The target was a SnoaL-like domain protein from Microbacteriaceae.

Target sequence: MATTETYDIYDAATVPPVVAQYMVAQGDGTDPETIAQAFTSDAHVNDEGIDYNGEDGVRAWLNKTVGESTYTTTLTGQRQDGPDKWTVIAHLEGDFPGGVVDLPFRFTLRGDKIAKLIIAF

Starting nanobody, numbered sequentially along the chain: EVQLQASGGGLVQAGGSLRLSCAASRSIEGILYVGWYRQAPGKQRELVASIVGLDNIYYPDSVKGRFAISRDNAENTVYLQMNSLKPEDTAVYYCNTATYRGGRFWGQGTQVTVSS

Predicted structure:
């Protein structure tokens, strides 16, 4: 059975504001503590198979990951997967074989905050 | 930090098969890159198989149709199935992973020797 992952073209005006704000802030030099405020106190992040839980976990994750990118990122896709679930697709270009890959950011929201974020291929 | 353990090398006659394994110390589900490389004496290390993202698989012409890379996310293991082996496949084989945040990690090599 063929996989049919389809996405609308990314438009920051049509995703929830906290999602759009996070996708900009994670790459523009915004202080990790400011970014942390977008997450619930019990949030769960999975970043390429590694889990970070709660305020301490999310802060550790943000402090660890800011400024580590060795590739360029363009936001190309979005999809609402449920009432509080959104996926944003980041197009990565870098110095790995193939050189180009799409990385999904999968959000679960609670109110105006991120309760869960999964970043994995 | 990903620690990798490669195994499954050995001596095999031309035309034979071997399956190499590379066990990872953490989950490899959703990881950017896994690959197999080989290095023969006096030669540069060369890529022989890779997976980028979920299912973007590459083989150079020298092994295409004979080698198959796969991974078992439940076992955190990457495999290289090598069929129709030739003496020129003799080399030390290495596995490698990379994350989208720029880390690259290498396993120990495993020797593959193909006799005629």
């Amino acid at each position: 059975m063929a996989t049919t992952e389809t996405y609308d073209i990314y438009d920051a005006a049509t995703v929830p504001p906290v999602v759009a704000q996070y996708m900009v802030a994670q790459g523009d030099g915004t202080d990790p503590e400011t970014i942390a405020q977008a997450f619930t106190s019990d949030a769960h992040v999975n970043d390429e198979g590694i889990d970070y839980n709660g305020e301490d976990g999310v802060r550790a994750w943000l402090n660890k990951t800011v400024g580590e990118s060795t590739y360029t990122t363009t936001l190309t896709g979005q999809r609402q997967d449920g009432p509080d679930k959104w996926t944003v697709i980041a197009h990565l270009e870098g110095d790995f074989p193939g050189g180009v890959v799409d990385l999904p950011f999968r959000f679960t929201l609670r109110g105006d905050k991120i309760a869960k974020l999964i970043i994995a291929f | 930090e990903v620690q990798l353990q490669a195994s499954g090398g050995g001596l095999v006659q031309a035309g034979g098969s071997l399956r190499l394994s590379c066990a990872a110390s953490r989950s490899i589900e959703g990881i950017l890159y896994v690959g197999w490389y080989r290095q023969a004496p006096g030669k540069q290390r060369e890529l022989v198989a890779s997976i980028v993202g979920l299912d973007n698989i590459y083989y150079p012409d020298s092994v295409k149709g004979r080698f198959a890379i796969s991974r078992d996310n439940a076992e955190n293991t990457v495999y290289l199935q090598m069929n129709s082996l030739k003496p020129e496949d003799t080399a030390v084989y290495y596995c490698n992973t990379a994350t989208y945040r720029g880390g690259r990690f290498w396993g120990q090599g495993t020797q593959v020797t193909v006799s005629s």

All structures and effects described here came from computational prediction, so real binding may differ.

## Design 1: G53D/R101G

With G53D/R101G, predicted affinity fell sharply, and the model could not place the nanobody reliably. In CDR3, R101 had formed a salt bridge with target D47 and rested against target T65, and glycine could do neither. In CDR2, G53 had only grazed target F121, so aspartate put a charge near an aromatic ring. Either edit could have been responsible.

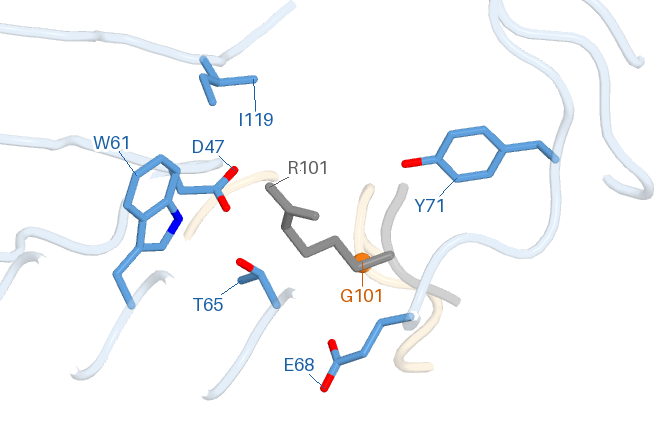
R101G laid over the earlier pose near target D47, W61, T65 and Y71, with the old side chain gray, the new one orange and target residues blue. Dashes in these pictures mark polar contacts in a single prediction; the text follows the consensus of the predictions, so the two can differ.

## Design 2: L32V/Y100S

L32V/Y100S brought a large fall in predicted affinity and left the binding mode uncertain. CDR3's Y100 had hydrogen-bonded to target D47 and E48 while nestling among target Y71, L92, L103, I119 and F121. Serine kept a hydroxyl but lacked the ring to fill that largely hydrophobic pocket. This was the likelier cause, although L32V also shortened a CDR1 side chain touching target F96, V101 and F121.

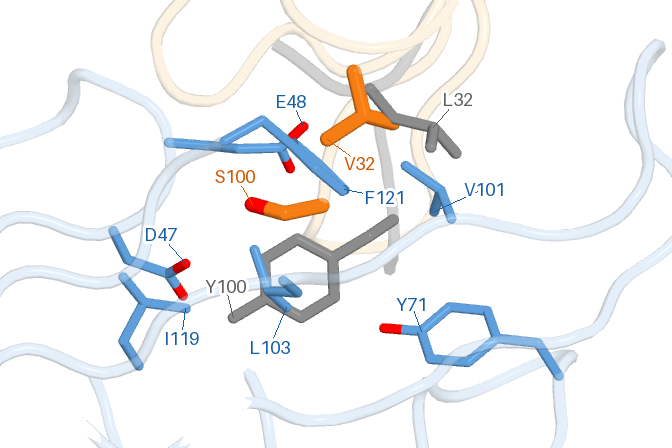
L32V/Y100S laid over the earlier pose near target D47, E48, Y71, V101, L103 and F121.

## Design 3: G102L

Predicted affinity fell steeply with G102L alone, and no dependable complex emerged. G102 in CDR3 had made only glancing contact with target T70. Leucine may have been too bulky there, or the loop may have needed glycine's backbone freedom to position Y100 and R101.

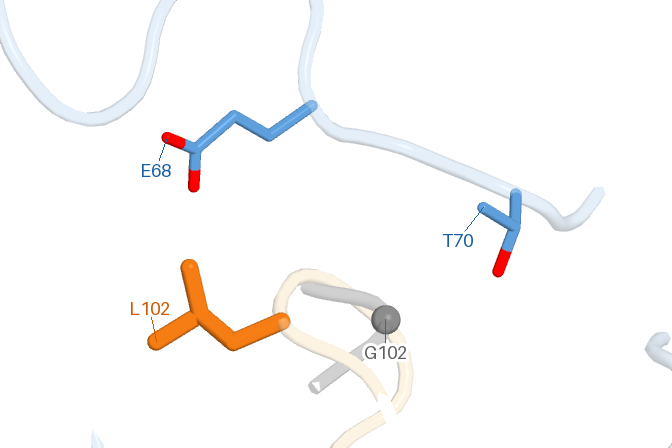
G102L laid over the earlier pose beside target E68 and T70.

## Design 4: G30S/L32V

G30S/L32V left predicted affinity about level. In CDR1, S30 leaned on target E48 and hydrogen-bonded to the backbone of target G49, while the backbone bond to target F121 passed from binder position 30 to E29. V32 kept leucine's hydrophobic partners but lost its backbone bond to target E48. Gains and losses apparently balanced, and the start remained the running best. This tolerance of valine also pointed to Y100S as the trouble in design 2.

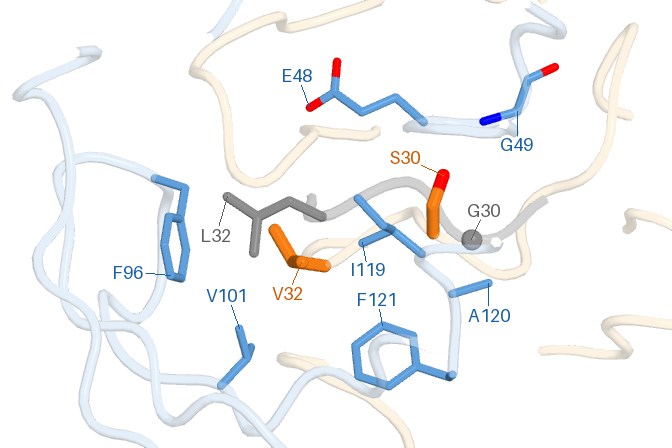
G30S/L32V with target E48, G49, F96, V101 and F121.

## Design 5: T99K

The single edit T99K made predicted affinity fall a long way, with no trustworthy pose. T99 in CDR3 had sat against target E48, so lysine might have seemed a natural salt-bridge partner. However, binder R26, L32 and Y100 already engaged that residue, and a long side chain may not have fitted among them.

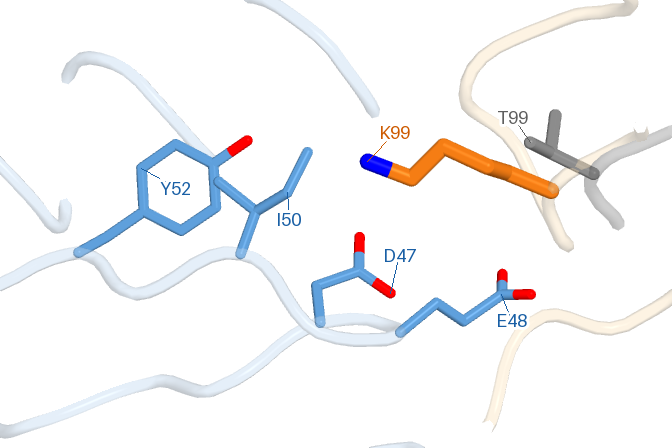
T99K near target D47, E48, I50 and Y52.

## Design 6: R26Y/T99I

For R26Y/T99I, predicted affinity fell, and the nanobody's placement became uncertain. R26 in CDR1 had hydrogen-bonded to the backbone of target E48 and lain along target I50. Tyrosine lacked arginine's flexible reach and positive charge, while isoleucine removed the hydroxyl of T99 beside the same glutamate. Their separate effects could not be told apart.

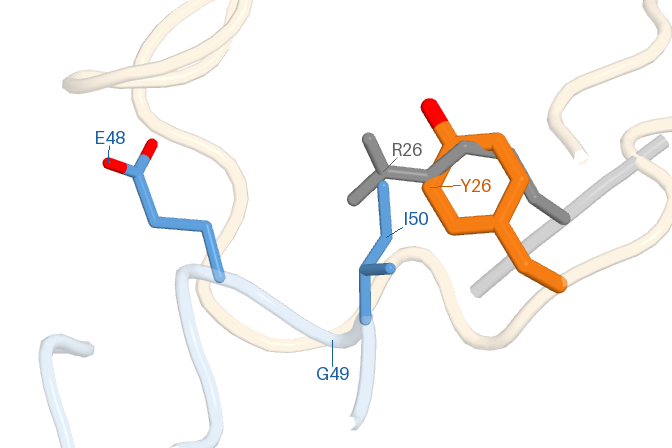
R26Y beside target E48, G49 and I50.

## Design 7: S50D

S50D made predicted affinity rise and was carried forward. Neither serine nor aspartate at this CDR2 position touched the target consistently, and binder R104 actually lost a hydrogen bond to the backbone of target D95. The contacts did not explain the gain, which may have come indirectly through the nanobody's own loops.

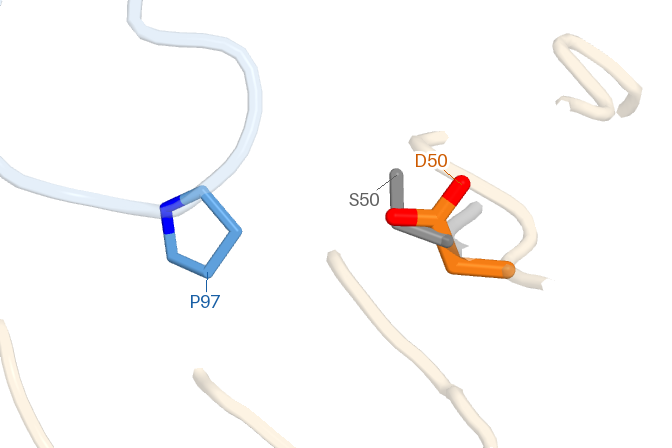
S50D with target P97.

## Design 8: R26S/G30A/T99V

Against the new running best, predicted affinity fell heavily for R26S/G30A/T99V, and the model settled on no clear arrangement. Serine was probably too short to reproduce R26's contacts with target E48 and I50. Alanine added a methyl group where G30 had bonded to the backbone of target F121, and valine replaced the hydroxyl of T99 with another methyl. Any of these could have contributed.

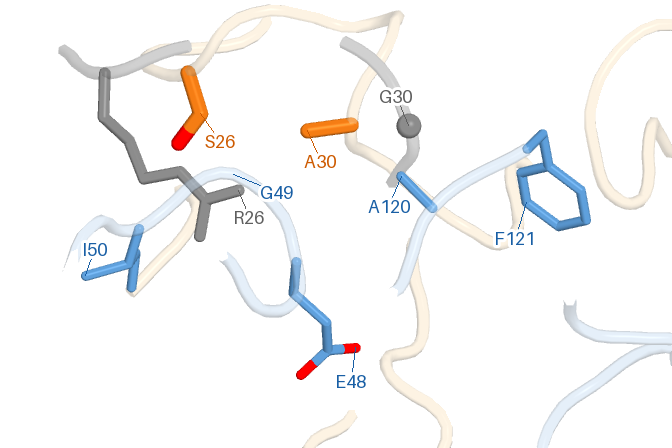
R26S/G30A near target E48, G49, I50, A120 and F121.

## Design 9: G30S/I31F/L32I

The CDR1 edits G30S/I31F/L32I led to a fall in predicted affinity. S30 hydrogen-bonded to the backbone of target E48 and G49, F31 stayed as peripheral as isoleucine, and I32 still met target F96, V101 and F121. Binder T99 and R101 also gained bonds to target E48. However, the backbone bonds from binder position 30 to target F121, and from positions 32 and 100 to target E48, disappeared. Those losses may have outweighed the gains.

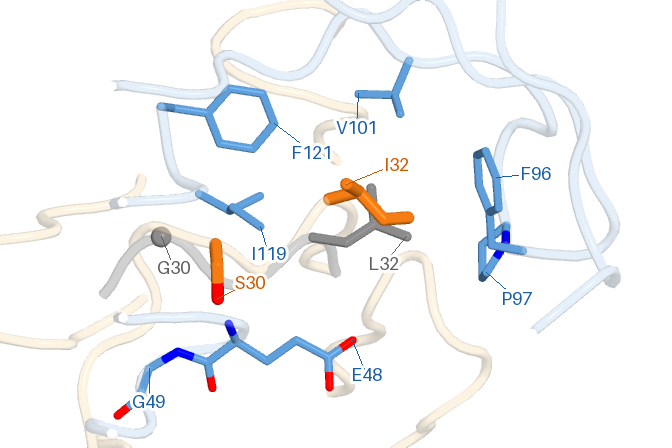
G30S/L32I with target E48, G49, F96, V101 and F121.

## Design 10: G30S/V52N

Predicted affinity fell markedly with G30S/V52N, and the complex could not be modelled with confidence. G30 had supplied the backbone bond to target F121, while V52 in CDR2 had skimmed target P97, G98 and V101. Since G30S had been tolerated in design 4, either asparagine or the pairing seemed to suit this background poorly.

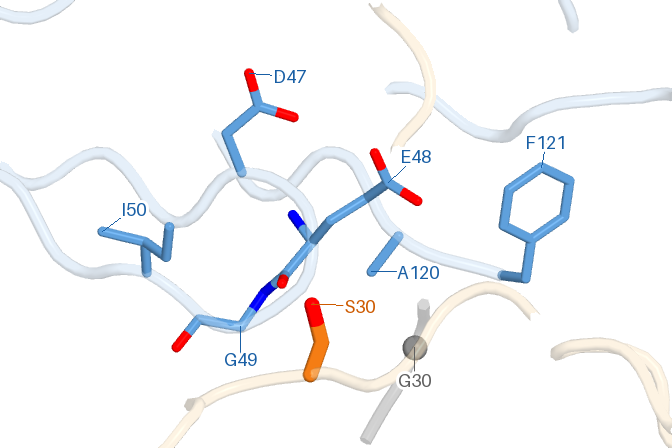
G30S laid over the earlier pose near target E48, G49, A120 and F121.

## Design 11: S27L/I31V/R104G

S27L/I31V/R104G produced a large fall in predicted affinity. L27 remained at the edge near target G49, V31 settled against target E48, and G104 in CDR3 gave up arginine's light touch on target P97. More tellingly, the unedited R26 lost its hold on both target E48 and I50. A shift in CDR1 may therefore have cost more than the new contacts returned.

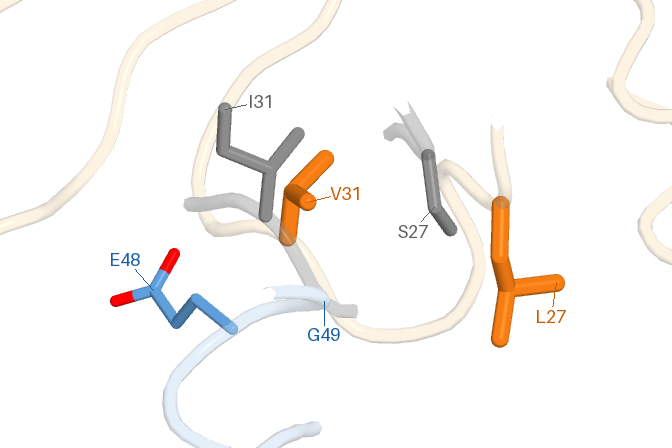
S27L/I31V beside target E48 and G49.

## Design 12: E29N/L54N

With E29N/L54N, predicted affinity rose, and both edits joined S50D in the running best. Position 29 in CDR1 still only brushed target E48 and G49, as did position 54 in CDR2 with target F121, so the contacts offered no clear explanation. Removing a negative charge near target E48 may have eased repulsion, but neither edit was tested alone here.

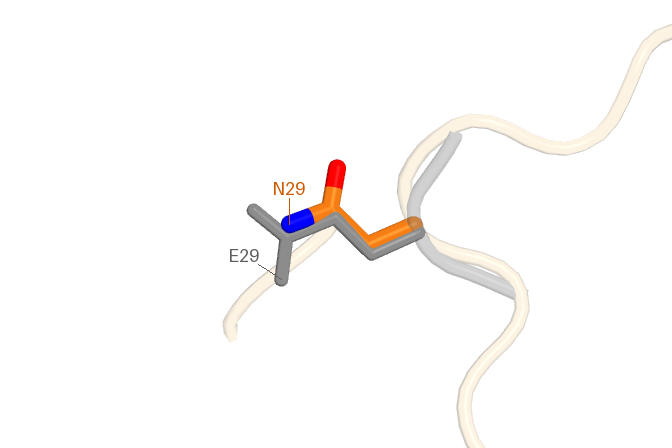
E29N, with no target residue close enough to be drawn.

## Design 13: I31F/L32V/V52N

Predicted affinity rose with I31F/L32V/V52N, and all three were kept. F31 hardly reached the target, and V32 retained target F96, V101 and F121 while losing its backbone bond to E48. N52 now pressed against target V101, as did binder N54, which also hydrogen-bonded to the backbone of target D102. The backbone bond to target F121 moved from binder G30 to N29, and binder Y100 lost contact with that ring.

The likely benefit was a closer fit of CDR2 along the target strand containing V101 and D102, whose backbone suited asparagine's amide. Each edit had appeared earlier in a design that did not improve, so context evidently mattered.

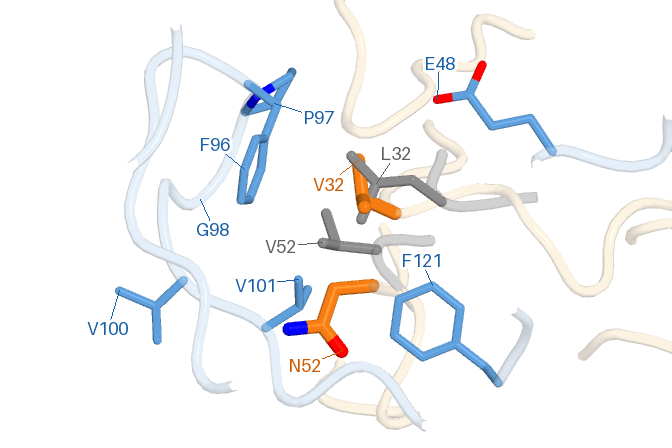
L32V/V52N with target F96, P97, V100, V101 and F121.

## Design 14: R26I/G53F

R26I/G53F caused a steep fall in predicted affinity, leaving no convincing pose. Isoleucine's side chain could not replace R26's hydrogen bond to the backbone of target E48. Phenylalanine added a large ring where G53 lay near target V101 and F121, possibly crowding CDR2. Both positions had been edited in earlier unfavorable designs, but never alone.

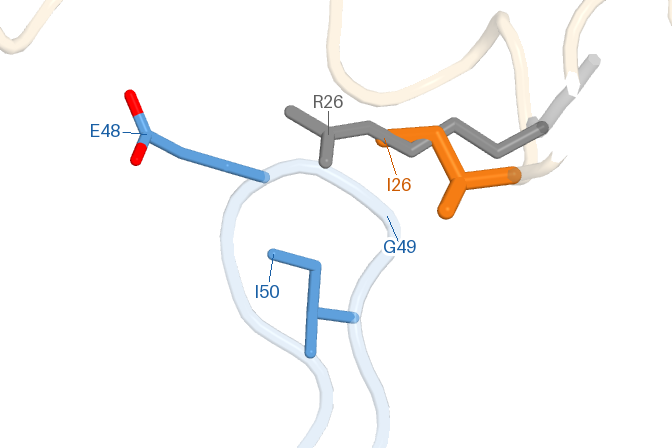
R26I beside target E48, G49 and I50.

## Design 15: T99I/R104K

Predicted affinity held roughly steady with T99I/R104K, so the running best stood. In that running best, T99 hydrogen-bonded to target E48, whereas I99 made a backbone bond to target Y71 instead. K104 preserved arginine's salt bridge and hydrogen bond with target D95, though not its contact with F96. Binder Y100 lost its bond to target D47 but gained contact with target F105. The interface seemed to trade contacts evenly, showing that threonine was not essential at position 99 in this setting.

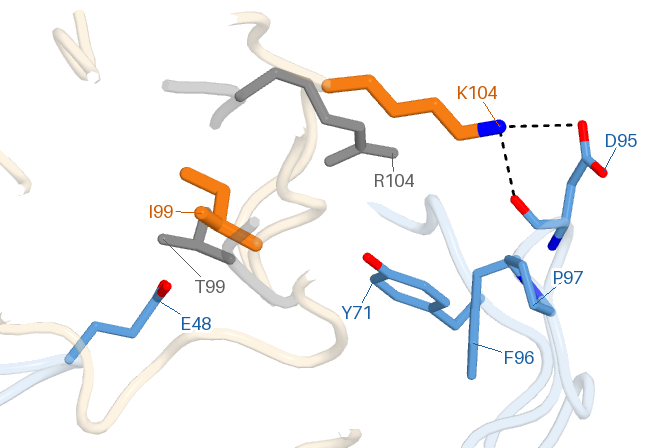
T99I/R104K with target E48, Y71, D95, F96 and P97.

## Design 16: G30S/N56I

G30S/N56I gave a rise in predicted affinity and became the running best. S30 rested on target E48, which glycine had only grazed, while position 56 in CDR2 stayed out of steady contact. Binder N54 and R104 lost contacts with target V101 and F96, respectively. Serine may have been easier to accommodate now that N29 carried the backbone bond to target F121, but an indirect contribution from N56I was also possible.

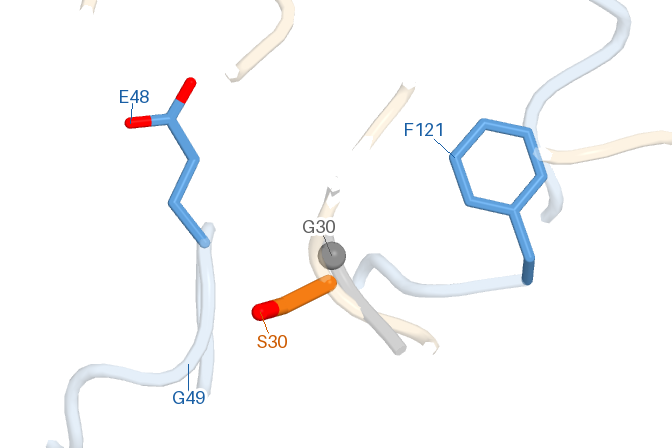
G30S with target E48, G49 and F121.

## Design 17: N54L

Restoring the original leucine with N54L made predicted affinity fall sharply. N54 had hydrogen-bonded to the backbone of target D102 and touched target F121. Leucine lay against target V100, V101 and D102 but could not make that bond. Binder G53 gained a backbone bond to target V100, yet N52 lost its own, and V32 lost contact with target F121. In this remodelled CDR2, polar pairing with the strand apparently counted for more than added hydrophobic contact.

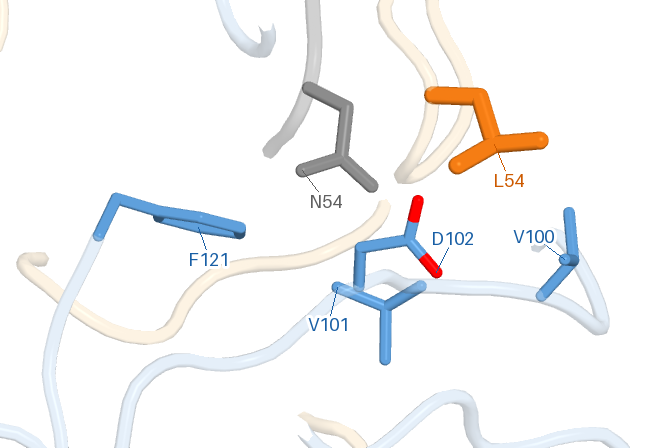
N54L with target V100, V101, D102 and F121.

## What the predictions favored

Design 16 was the best overall. It carried E29N/G30S/I31F/L32V/S50D/V52N/L54N/N56I, with a confidently modelled interface and predicted affinity far above the start.

Final sequence: EVQLQASGGGLVQAGGSLRLSCAASRSINSFVYVGWYRQAPGKQRELVADINGNDIIYYPDSVKGRFAISRDNAENTVYLQMNSLKPEDTAVYYCNTATYRGGRFWGQGTQVTVSS

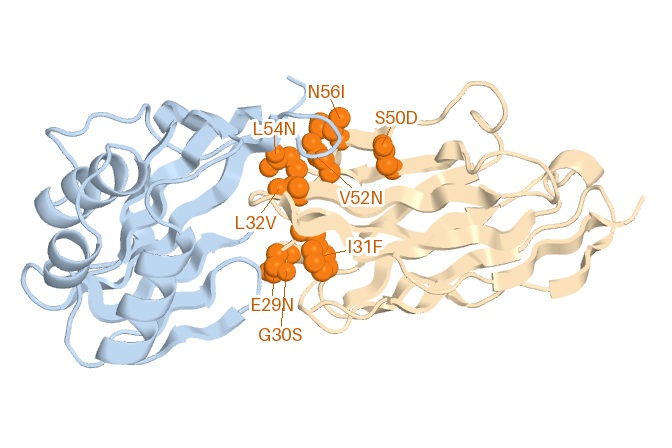
The whole final complex, with the target pale blue, the nanobody pale orange and side chains that differ from the start as orange spheres.

The predictions favored a CDR3 anchor at target D47 and E48. Binder Y100 supplied an aromatic ring for the pocket lined by target Y71, L92, L103 and I119, and R101 supplied a positive charge for target D47. Threonine fitted at binder position 99 and glycine at 102. In CDR1, arginine at 26 reached the backbone of target E48, while a compact hydrophobic residue at 32, ultimately valine, met target F96, V101 and F121. Neutral N29 paired with the backbone of target F121, and a small S30 fitted beside target E48.

In CDR2, the predictions favored asparagines at 52 and 54 to bond with the backbone of target V100 and D102, although N52 and S30 appeared only in favorable designs once other edits were in place. Aspartate at binder position 50 helped without steady target contact.

The clearest edits to avoid were T99K, G102L and, in the final background, N54L, each of which lowered predicted affinity on its own. Replacing binder R26, G53, Y100 or R101 also looked risky, though that evidence came only from combined edits.